Client: What surface does this antibody Fv cover on its target, a rhodanese-related sulfurtransferase from Halorientalis?
The target sequence is: MSNTDIEAVEVARRLETDDAAELFVLDVRKERDYAQRRIPESTNVPVYEDLLQYDYSGLENHLDELPENEEIAVVCKAGVTSARAAEFLRAQGFEAKSVRNGMHAWGRVDHDMQ
The starting design is: VH: QVQLVQSGAEVKKPGASVKVSCKASGYTFTFSMIQWVRQAPGQGLEWMGEIFPGNGDTEYTENFKDRVTMTRDTSTSTVYMELSSLRSEDTAVYYCARDSEDYPTYYVFDVWGQGTLVTVSS VL: DIQMTQSPSSLSASVGDRVTITCGASENINSLLNWYQQKPGKAPKLLIYGASNLEDGVPSRFSGSGSGTDFTLTISSLQPEDFATYYCQNGYSSPVTFGQGTKVEIK

The two are predicted to dock like this:
């Protein structure tokens, strides 16, 4: 079990049981993808293409919008860009983990999407 | 150029297992899911499951989860699909396909292997 | 599981005809619907992703539309090389499901 990852089923459990006050879900996918299907209560910072190129400037410009005292679960499509984002955020002092296998894994856990 | 090259045709007896390989090239192997889809003669497409080469995680459909195992070898950029307890109904062409992060939407199978015919006969 | 139902199951048309294939989803899948073309003996080929986006290299006579549960693939002027079977595919969630296919034959 990696301390840098969080399972989609655990994110669902925490959102369902009101542990959510201590879990911030950050979706780094494009705005269109987020609008079509998302984890409930998540926040979109659409820096997907930047993260593909290891460019953290877009995410860096949004650091003041992120909670310093909550665990951050970062999600993308398959876990590649969210792992990069989470690593960058940890280097900035945040408690950040990547949702393992991203929205692919979330699709297996919960089908009641908005 | 992005390419998925599959192993050759196989003839198996009922009760045996088959392991089909799918070698990826032309892109970063660990960035995209690999999907497995089969097609029985004269029939449509049936999704079997997926593997994420980045971490080896898999998902299988209910119909196959007790008999299918997908693995990968990152040193050779190759995924494997093994189907056990073969029956005649498992006679089909088995395809691997790439599900690329480059698309804004999900389950977009943009590159397919050439297919592997598996024939199960007594 | 999201079931995908195509109509018709087969059709015959002449070169130059406008061809329309429909695909219905058993649940709302927003615009997360993909279309594939498969010629005999070949692997499927991606045509349309996200209901209406044309894959690079696909002729502009192909187009897709729809959202929610009702989707359409249109070939504006059928060509001899369009003889194939066409599949729609749920791109919303696992398990990934395909329509049963629509076989297009050229008269």
């Amino acid at each position: 079990m990696s301390n840098t990852d969080i399972e989609a089923v655990e994110v669902a459990r925490r959102l369902e049981t009101d542990d959510a006050a201590e879990l911030f879900v950050l979706d780094v996918r494009k705005e269109r993808d987020y609008a079509q299907r998302r984890i409930p209560e998540s926040t979109n910072v659409p820096v997907y293409e930047d993260l593909l190129q290891y460019d953290y400037s877009g995410l860096e410009n949004h650091l003041d919008e992120l909670p310093e005292n909550e665990e951050i679960a970062v999600v993308c499509k398959a876990g590649v860009t969210s792992a990069r984002a989470a690593e960058f955020l940890r280097a900035q002092g945040f408690e950040a983990k990547s949702v393992r296998n991203g929205m692919h894994a979330w699709g297996r856990v919960d089908h009641d999407m908005q | 150029q992005v390419q998925l090259v599959q192993s050759g045709a196989e003839v198996k007896k009922p009760g045996a297992s088959v392991k089909v390989s799918c070698k990826a090239s032309g892109y970063t192997f660990t960035f995209s899911m690999i999907q497995w889809v089969r097609q029985a003669p004269g029939q449509g497409l049936e999704w079997m499951g997926e593997i994420f080469p980045g971490n080896g995680d898999t998902e299988y459909t209910e119909n196959f989860k007790d008999r299918v195992t997908m693995t990968r070898d990152t040193s050779t950029s190759t995924v494997y699909m093994e189907l056990s307890s073969l029956r005649s109904e498992d006679t089909a062409v088995y395809y691997c396909a790439r599900d690329s992060e480059d698309y804004p939407t999900y389950y977009v199978f943009d590159v397919w292997g050439q297919g592997t015919l598996v024939t199960v006969s007594s | 599981d999201i079931q995908m139902t195509q109509s018709p199951s087969s059709l015959s048309a002449s070169v130059g005809d406008r061809v329309t294939i429909t695909c219905g989803a058993s649940e709302n899948i927003n615009s997360l619907l993909n279309w594939y073309q498969q010629k005999p003996g070949k692997a499927p080929k991606l045509l349309i992703y996200g209901a209406s986006n044309l894959e690079d290299g696909v002729p502009s006579r192909f187009s897709g539309s729809g959202s929610g549960t009702d989707f359409t693939l249109t070939i504006s002027s059928l060509q001899p090389e369009d003889f194939a079977t066409y599949y729609c595919q749920n791109g919303y969630s696992s398990p990934v499901t395909f329509g049963q296919g629509t076989k297009v034959e050229i008269k």

Consultant: It covers a patch of helices and loops rich in basic residues, including R37, K77, R100 and R108, alongside Y48, V80 and H104. Every structure and outcome here is computed, with no experimental confirmation. Numbering runs sequentially along each chain; antibody residues are marked heavy or light, and the rest are the target's.

Client: What happens with D to Y at heavy position 57, in CDR-H2, plus E to I at heavy position 101, in CDR-H3?

Consultant: The pair is predicted to impair binding relative to the start. Heavy D57 forms a salt bridge with R100 and a hydrogen bond with N101, while heavy E101 lies against K77 and hydrogen-bonds to the backbone of A78. Removing acids from a basic surface plausibly hurts, but the variant has no reliable pose, and neither mutation can be singled out.

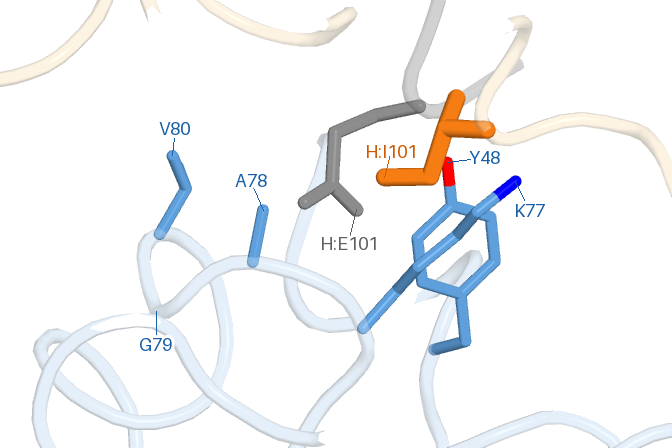
E to I at heavy position 101 is shown near Y48, K77 and A78, with the old side chain gray, the new one orange and target residues blue. These views use one predicted model apiece and draw its polar contacts as dashes; the discussion ignores those that don't recur across predictions.

Client: And D to K at heavy position 102, in CDR-H3?

Consultant: That variant is expected to be a weaker binder. Heavy D102 only grazes Y48, and the lysine version cannot be placed with confidence. Reversing the charge near a positive surface may be the cost.

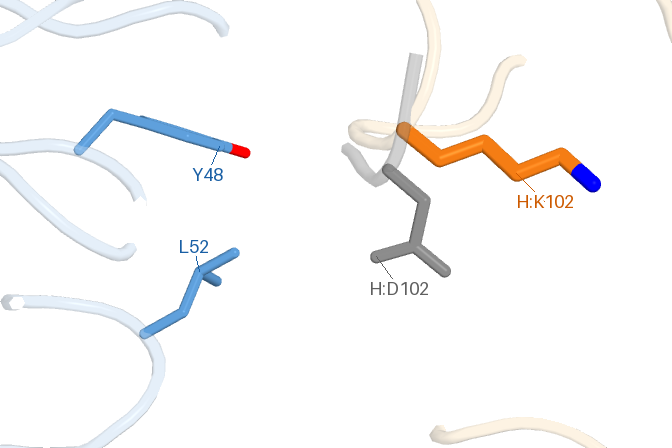
D to K at heavy position 102 is shown with Y48 and L52.

Client: How about F to V at heavy position 31, in CDR-H1, with E to D at heavy position 101?

Consultant: Together they are predicted to impair binding. Heavy F31 rests on V80 and heavy E101 on K77, and both replacements are shorter. Lost reach is a possible cause, though the new pose is too uncertain to tell.

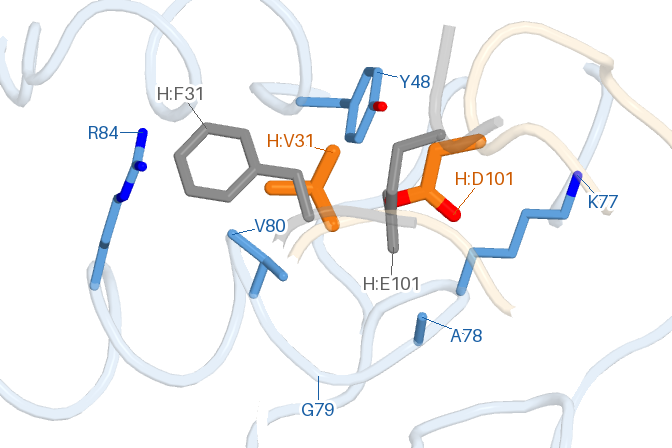
F to V at heavy position 31 and E to D at heavy position 101 appear with Y48, K77, V80 and R84.

Client: What about E to M at heavy position 59, in CDR-H2, with P to S at heavy position 104, in CDR-H3?

Consultant: This variant is expected to be a stronger binder and becomes the current lead, keeping both mutations. Heavy M59 gives up the glutamate's salt bridge with R108 but still lies against that arginine. Heavy S104, like the proline, only brushes R32 and D33. Elsewhere, heavy E50 gains a hydrogen bond to H104 and heavy M33 meets N101. The interface may settle better, but the credit cannot be divided.

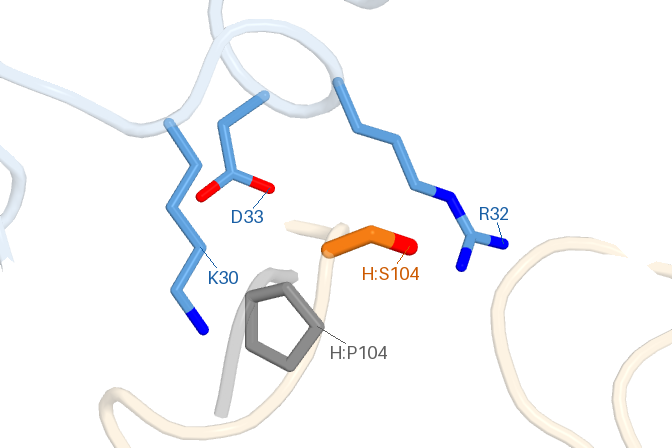
P to S at heavy position 104 is shown beside K30, R32 and D33.

Client: What does Y to F at heavy position 106, in CDR-H3, do?

Consultant: Predicted binding is about the same, so the current lead keeps its tyrosine. Phenylalanine loses the hydrogen bonds to R29 and the backbone of R37, but stays against R37 and M103 and also meets H104. The ring seems to matter more than the hydroxyl.

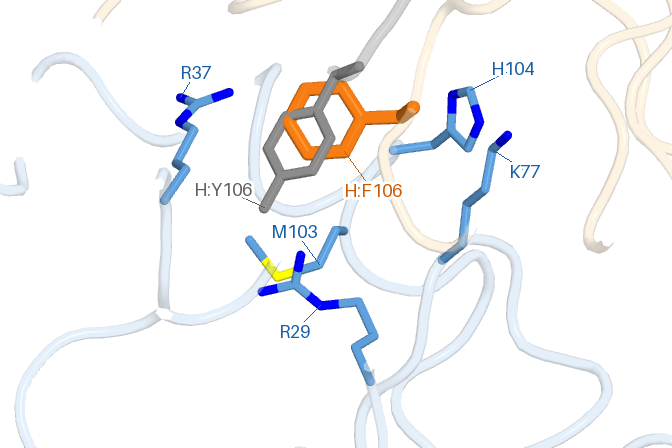
Y to F at heavy position 106 is shown among R29, R37, M103 and H104.

Client: And D to Y at heavy position 99, in CDR-H3?

Consultant: It is predicted to impair binding severely. Heavy D99 makes a salt bridge with K77 and a hydrogen bond to H104; with tyrosine, no dependable pose emerges. A bulky neutral ring probably cannot stand in for a compact acid between those residues.

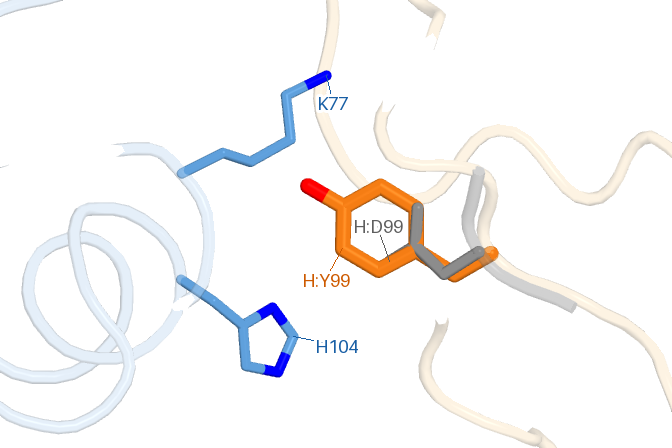
D to Y at heavy position 99 is shown with K77 and H104.

Client: What about D to E at heavy position 99, with Y to N at heavy position 103 in the same loop?

Consultant: A weaker binder is expected. Heavy E99 keeps the aspartate's contacts, and heavy N103 hydrogen-bonds to Y48 and meets K77, where the tyrosine only skims D33 and K77. However, heavy E50 loses H104, heavy M33 loses N101 and heavy F52 leaves V80. Either mutation could be shifting the fit, with gains in CDR-H3 paid for elsewhere.

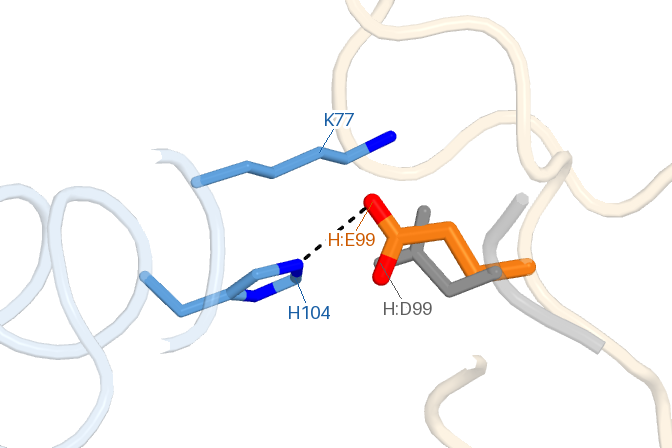
D to E at heavy position 99 appears beside K77 and H104.

Client: How does S to K at heavy position 104 fare?

Consultant: It is predicted to impair binding. Like serine, lysine hardly reaches R32 and D33, and it also skims K77, while heavy E50 loses its bond to H104. A long, positive side chain may be awkward so near basic residues.

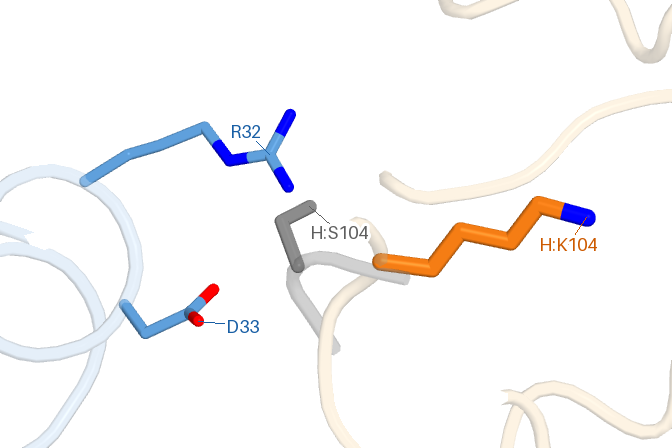
S to K at heavy position 104 is shown near R32 and D33.

Client: And D to K at heavy position 57?

Consultant: The result is expected to be a weaker binder. Lysine finds a salt bridge with E7, but gives up the hydrogen bond to N101 and puts a positive charge beside R100, the aspartate's partner. The new pairing apparently does not cover those costs.

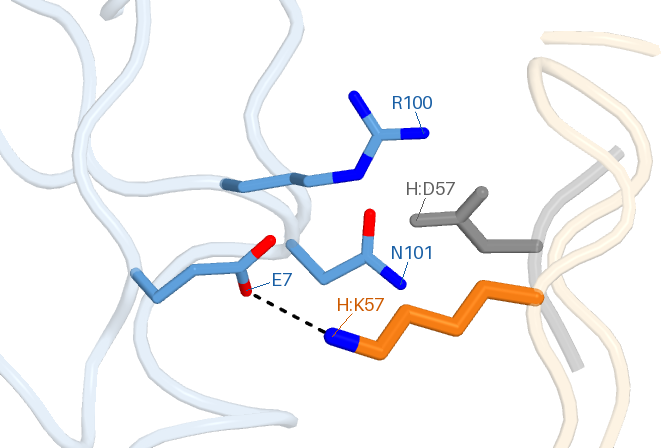
D to K at heavy position 57 is shown with E7, R100 and N101.

Client: What about E to S at heavy position 101?

Consultant: This mutation is predicted to impair binding. Serine hydrogen-bonds to Y48 but lacks the glutamate's contact with K77. Heavy E50 also loses H104 and heavy F52 loses V80, suggesting that the longer side chain helps seat the neighbouring loops.

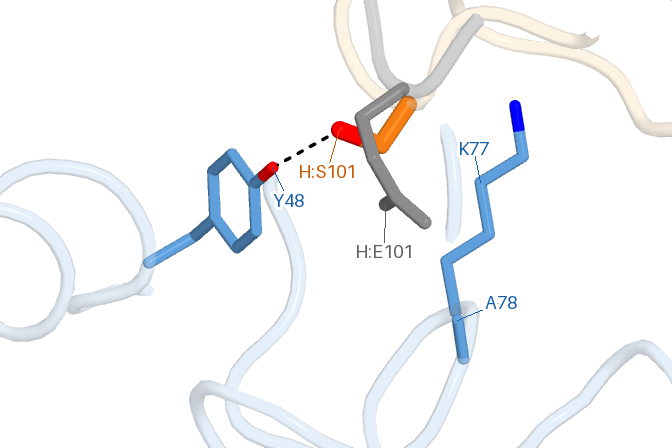
E to S at heavy position 101 is shown with Y48, K77 and A78.

Client: What comes of F to D at heavy position 31?

Consultant: It is predicted to improve binding, and heavy D31 joins the current lead. The phenylalanine lies against L52 and V80, whereas aspartate forms a salt bridge with R84. Heavy M33 also gains A78, although heavy Y106 stops resting on R37. Pairing with the arginine seems worth more here than hydrophobic contact.

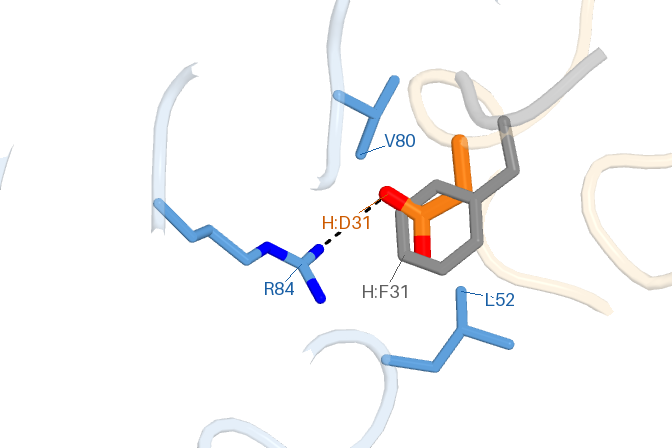
F to D at heavy position 31 appears with L52, V80 and R84.

Client: And T to S at heavy position 30, in CDR-H1, with D to V at heavy position 57?

Consultant: That combination is expected to be a weaker binder. Heavy T30 only grazes V80, and serine makes no lasting contact. Heavy V57 touches N101 but cannot keep the hydrogen bond to it or the salt bridge with R100. Losing the acid is the likelier cause, given the lysine variant, though this pair does not isolate it.

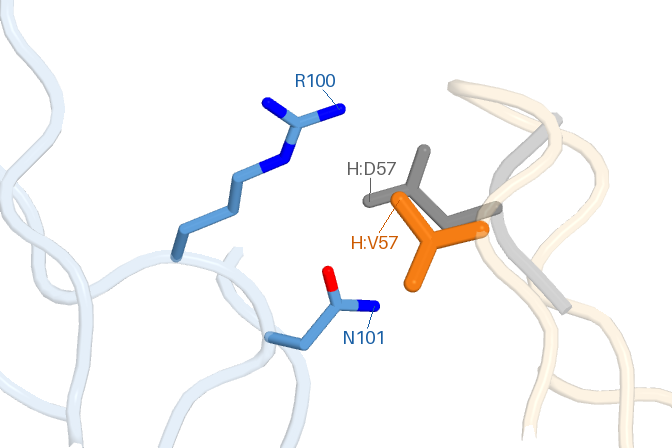
D to V at heavy position 57 is shown beside R100 and N101.

Client: How about M to V at heavy position 33, in CDR-H1, with E to S at heavy position 101?

Consultant: Those mutations are predicted to impair binding greatly. Heavy M33 spans A78 and H104, while valine reaches only H104. In the current lead, heavy E101 rests on V80 and hydrogen-bonds to Y48 through both side chain and backbone; serine keeps just the backbone bond. Either shortening could contribute.

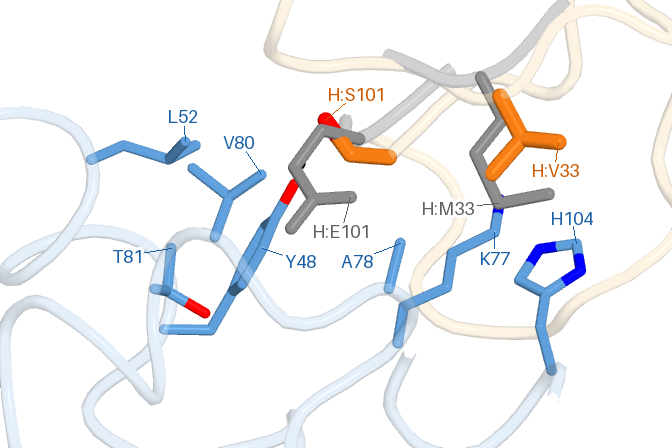
M to V at heavy position 33 and E to S at heavy position 101 appear with Y48, A78, V80 and H104.

Client: What does N to S at light position 53, in CDR-L2, change?

Consultant: Binding is expected to stay much the same, and the asparagine remains. Serine hydrogen-bonds to R32, which asparagine only brushes, but that bond apparently adds little.

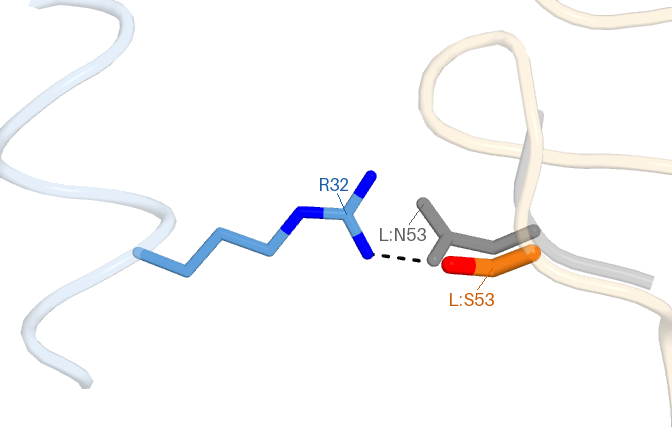
N to S at light position 53 is shown with R32.

Client: And S to W at heavy position 104?

Consultant: A much weaker binder is expected. In the current lead, heavy S104 nestles against R29, K30 and Y48, hydrogen-bonding to D33 and the backbone of K30. Tryptophan lies against R32 and Q36 instead, while heavy M33 loses A78 and heavy E50 its bond to H104. As with lysine, the larger side chain probably disturbs the fit.

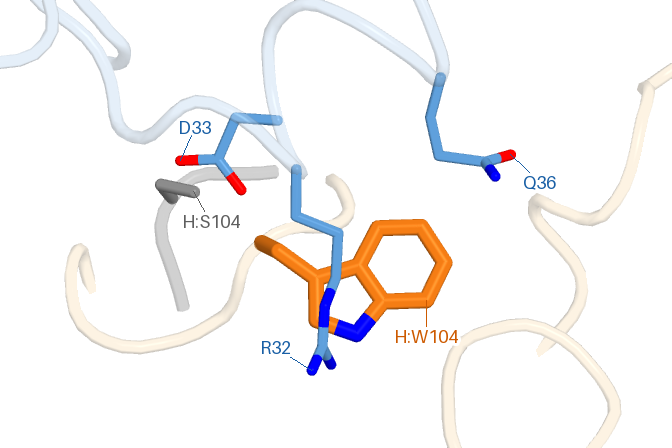
S to W at heavy position 104 is shown near R32, D33 and Q36, with the old binder laid onto the new pose.

Client: What about E to S at heavy position 101 alone, now with heavy D31 present?

Consultant: Here it is predicted to impair binding sharply. The side-chain bond to Y48 and the contact with V80 disappear, as do hydrogen bonds from heavy E50 to H104, heavy Y103 to K77 and heavy S104 to D33. Serine alone thus suffices for a large loss, leaving the effect of valine at heavy position 33 unresolved.

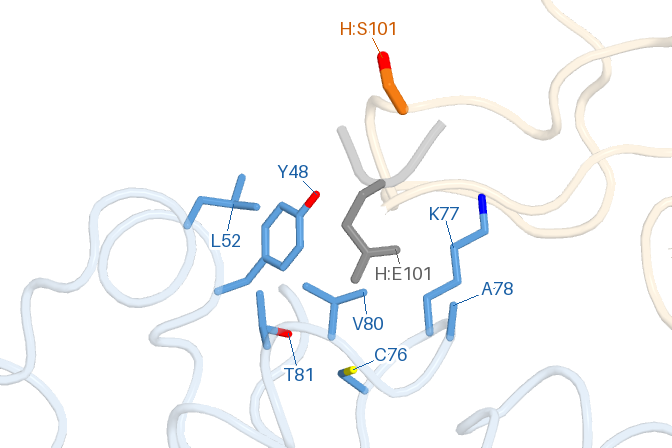
E to S at heavy position 101 is shown among Y48, K77, A78 and V80.

Client: And S to W at light position 94, in CDR-L3?

Consultant: This variant is expected to be a far stronger binder and becomes the current lead. Serine scarcely reaches R108 and H111, whereas tryptophan lies against both. Heavy E50 and heavy M59 also close onto H104, the latter meeting A105 too. A broad aromatic ring suits arginine and histidine, and probably fills space that serine leaves open.

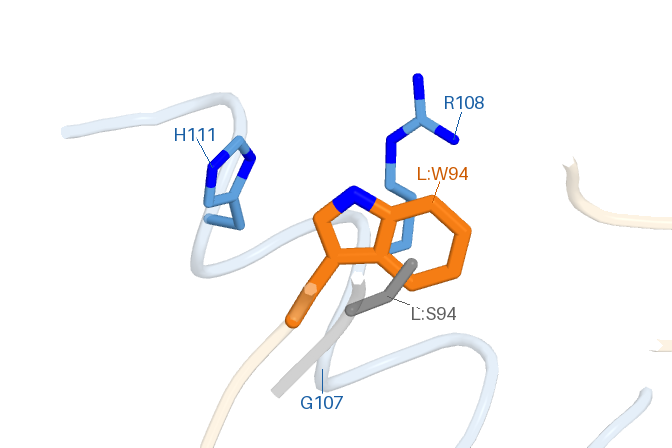
S to W at light position 94 appears with G107, R108 and H111.

Client: Which design is best overall, and what does this target want?

Consultant: The best carries heavy D31, heavy M59, heavy S104 and light W94. It has a confidently modelled interface and is expected to be a far stronger binder than the start.
Its sequence is: VH: QVQLVQSGAEVKKPGASVKVSCKASGYTFTDSMIQWVRQAPGQGLEWMGEIFPGNGDTMYTENFKDRVTMTRDTSTSTVYMELSSLRSEDTAVYYCARDSEDYSTYYVFDVWGQGTLVTVSS VL: DIQMTQSPSSLSASVGDRVTITCGASENINSLLNWYQQKPGKAPKLLIYGASNLEDGVPSRFSGSGSGTDFTLTISSLQPEDFATYYCQNGYSWPVTFGQGTKVEIK

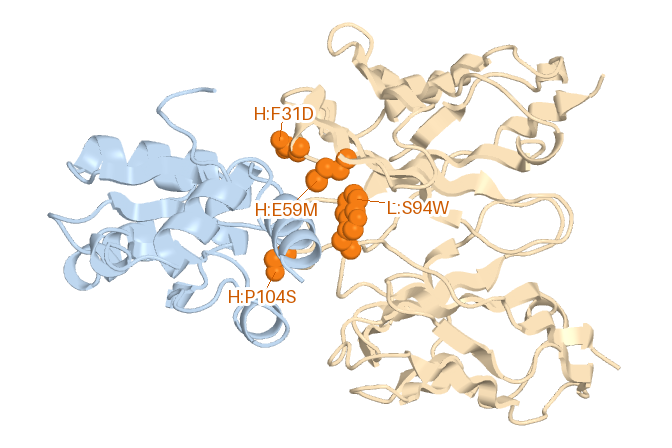
The whole final complex is shown with the target pale blue, the binder pale orange and side chains that differ from the start as orange spheres.

Consultant: The predictions favor acids that meet particular basic residues: heavy D31 with R84, heavy D57 with R100 and heavy D99 with K77. They also favor the reach of heavy E101 toward Y48 and V80, and a small side chain at heavy position 104. Around H104, R108 and H111, they favor close packing, most clearly from light W94, with heavy M59 alongside. Either tyrosine or phenylalanine serves at heavy position 106. They argue against lysine at heavy positions 57, 102 and 104, bulky rings at heavy positions 99 and 104, and shortening heavy E101.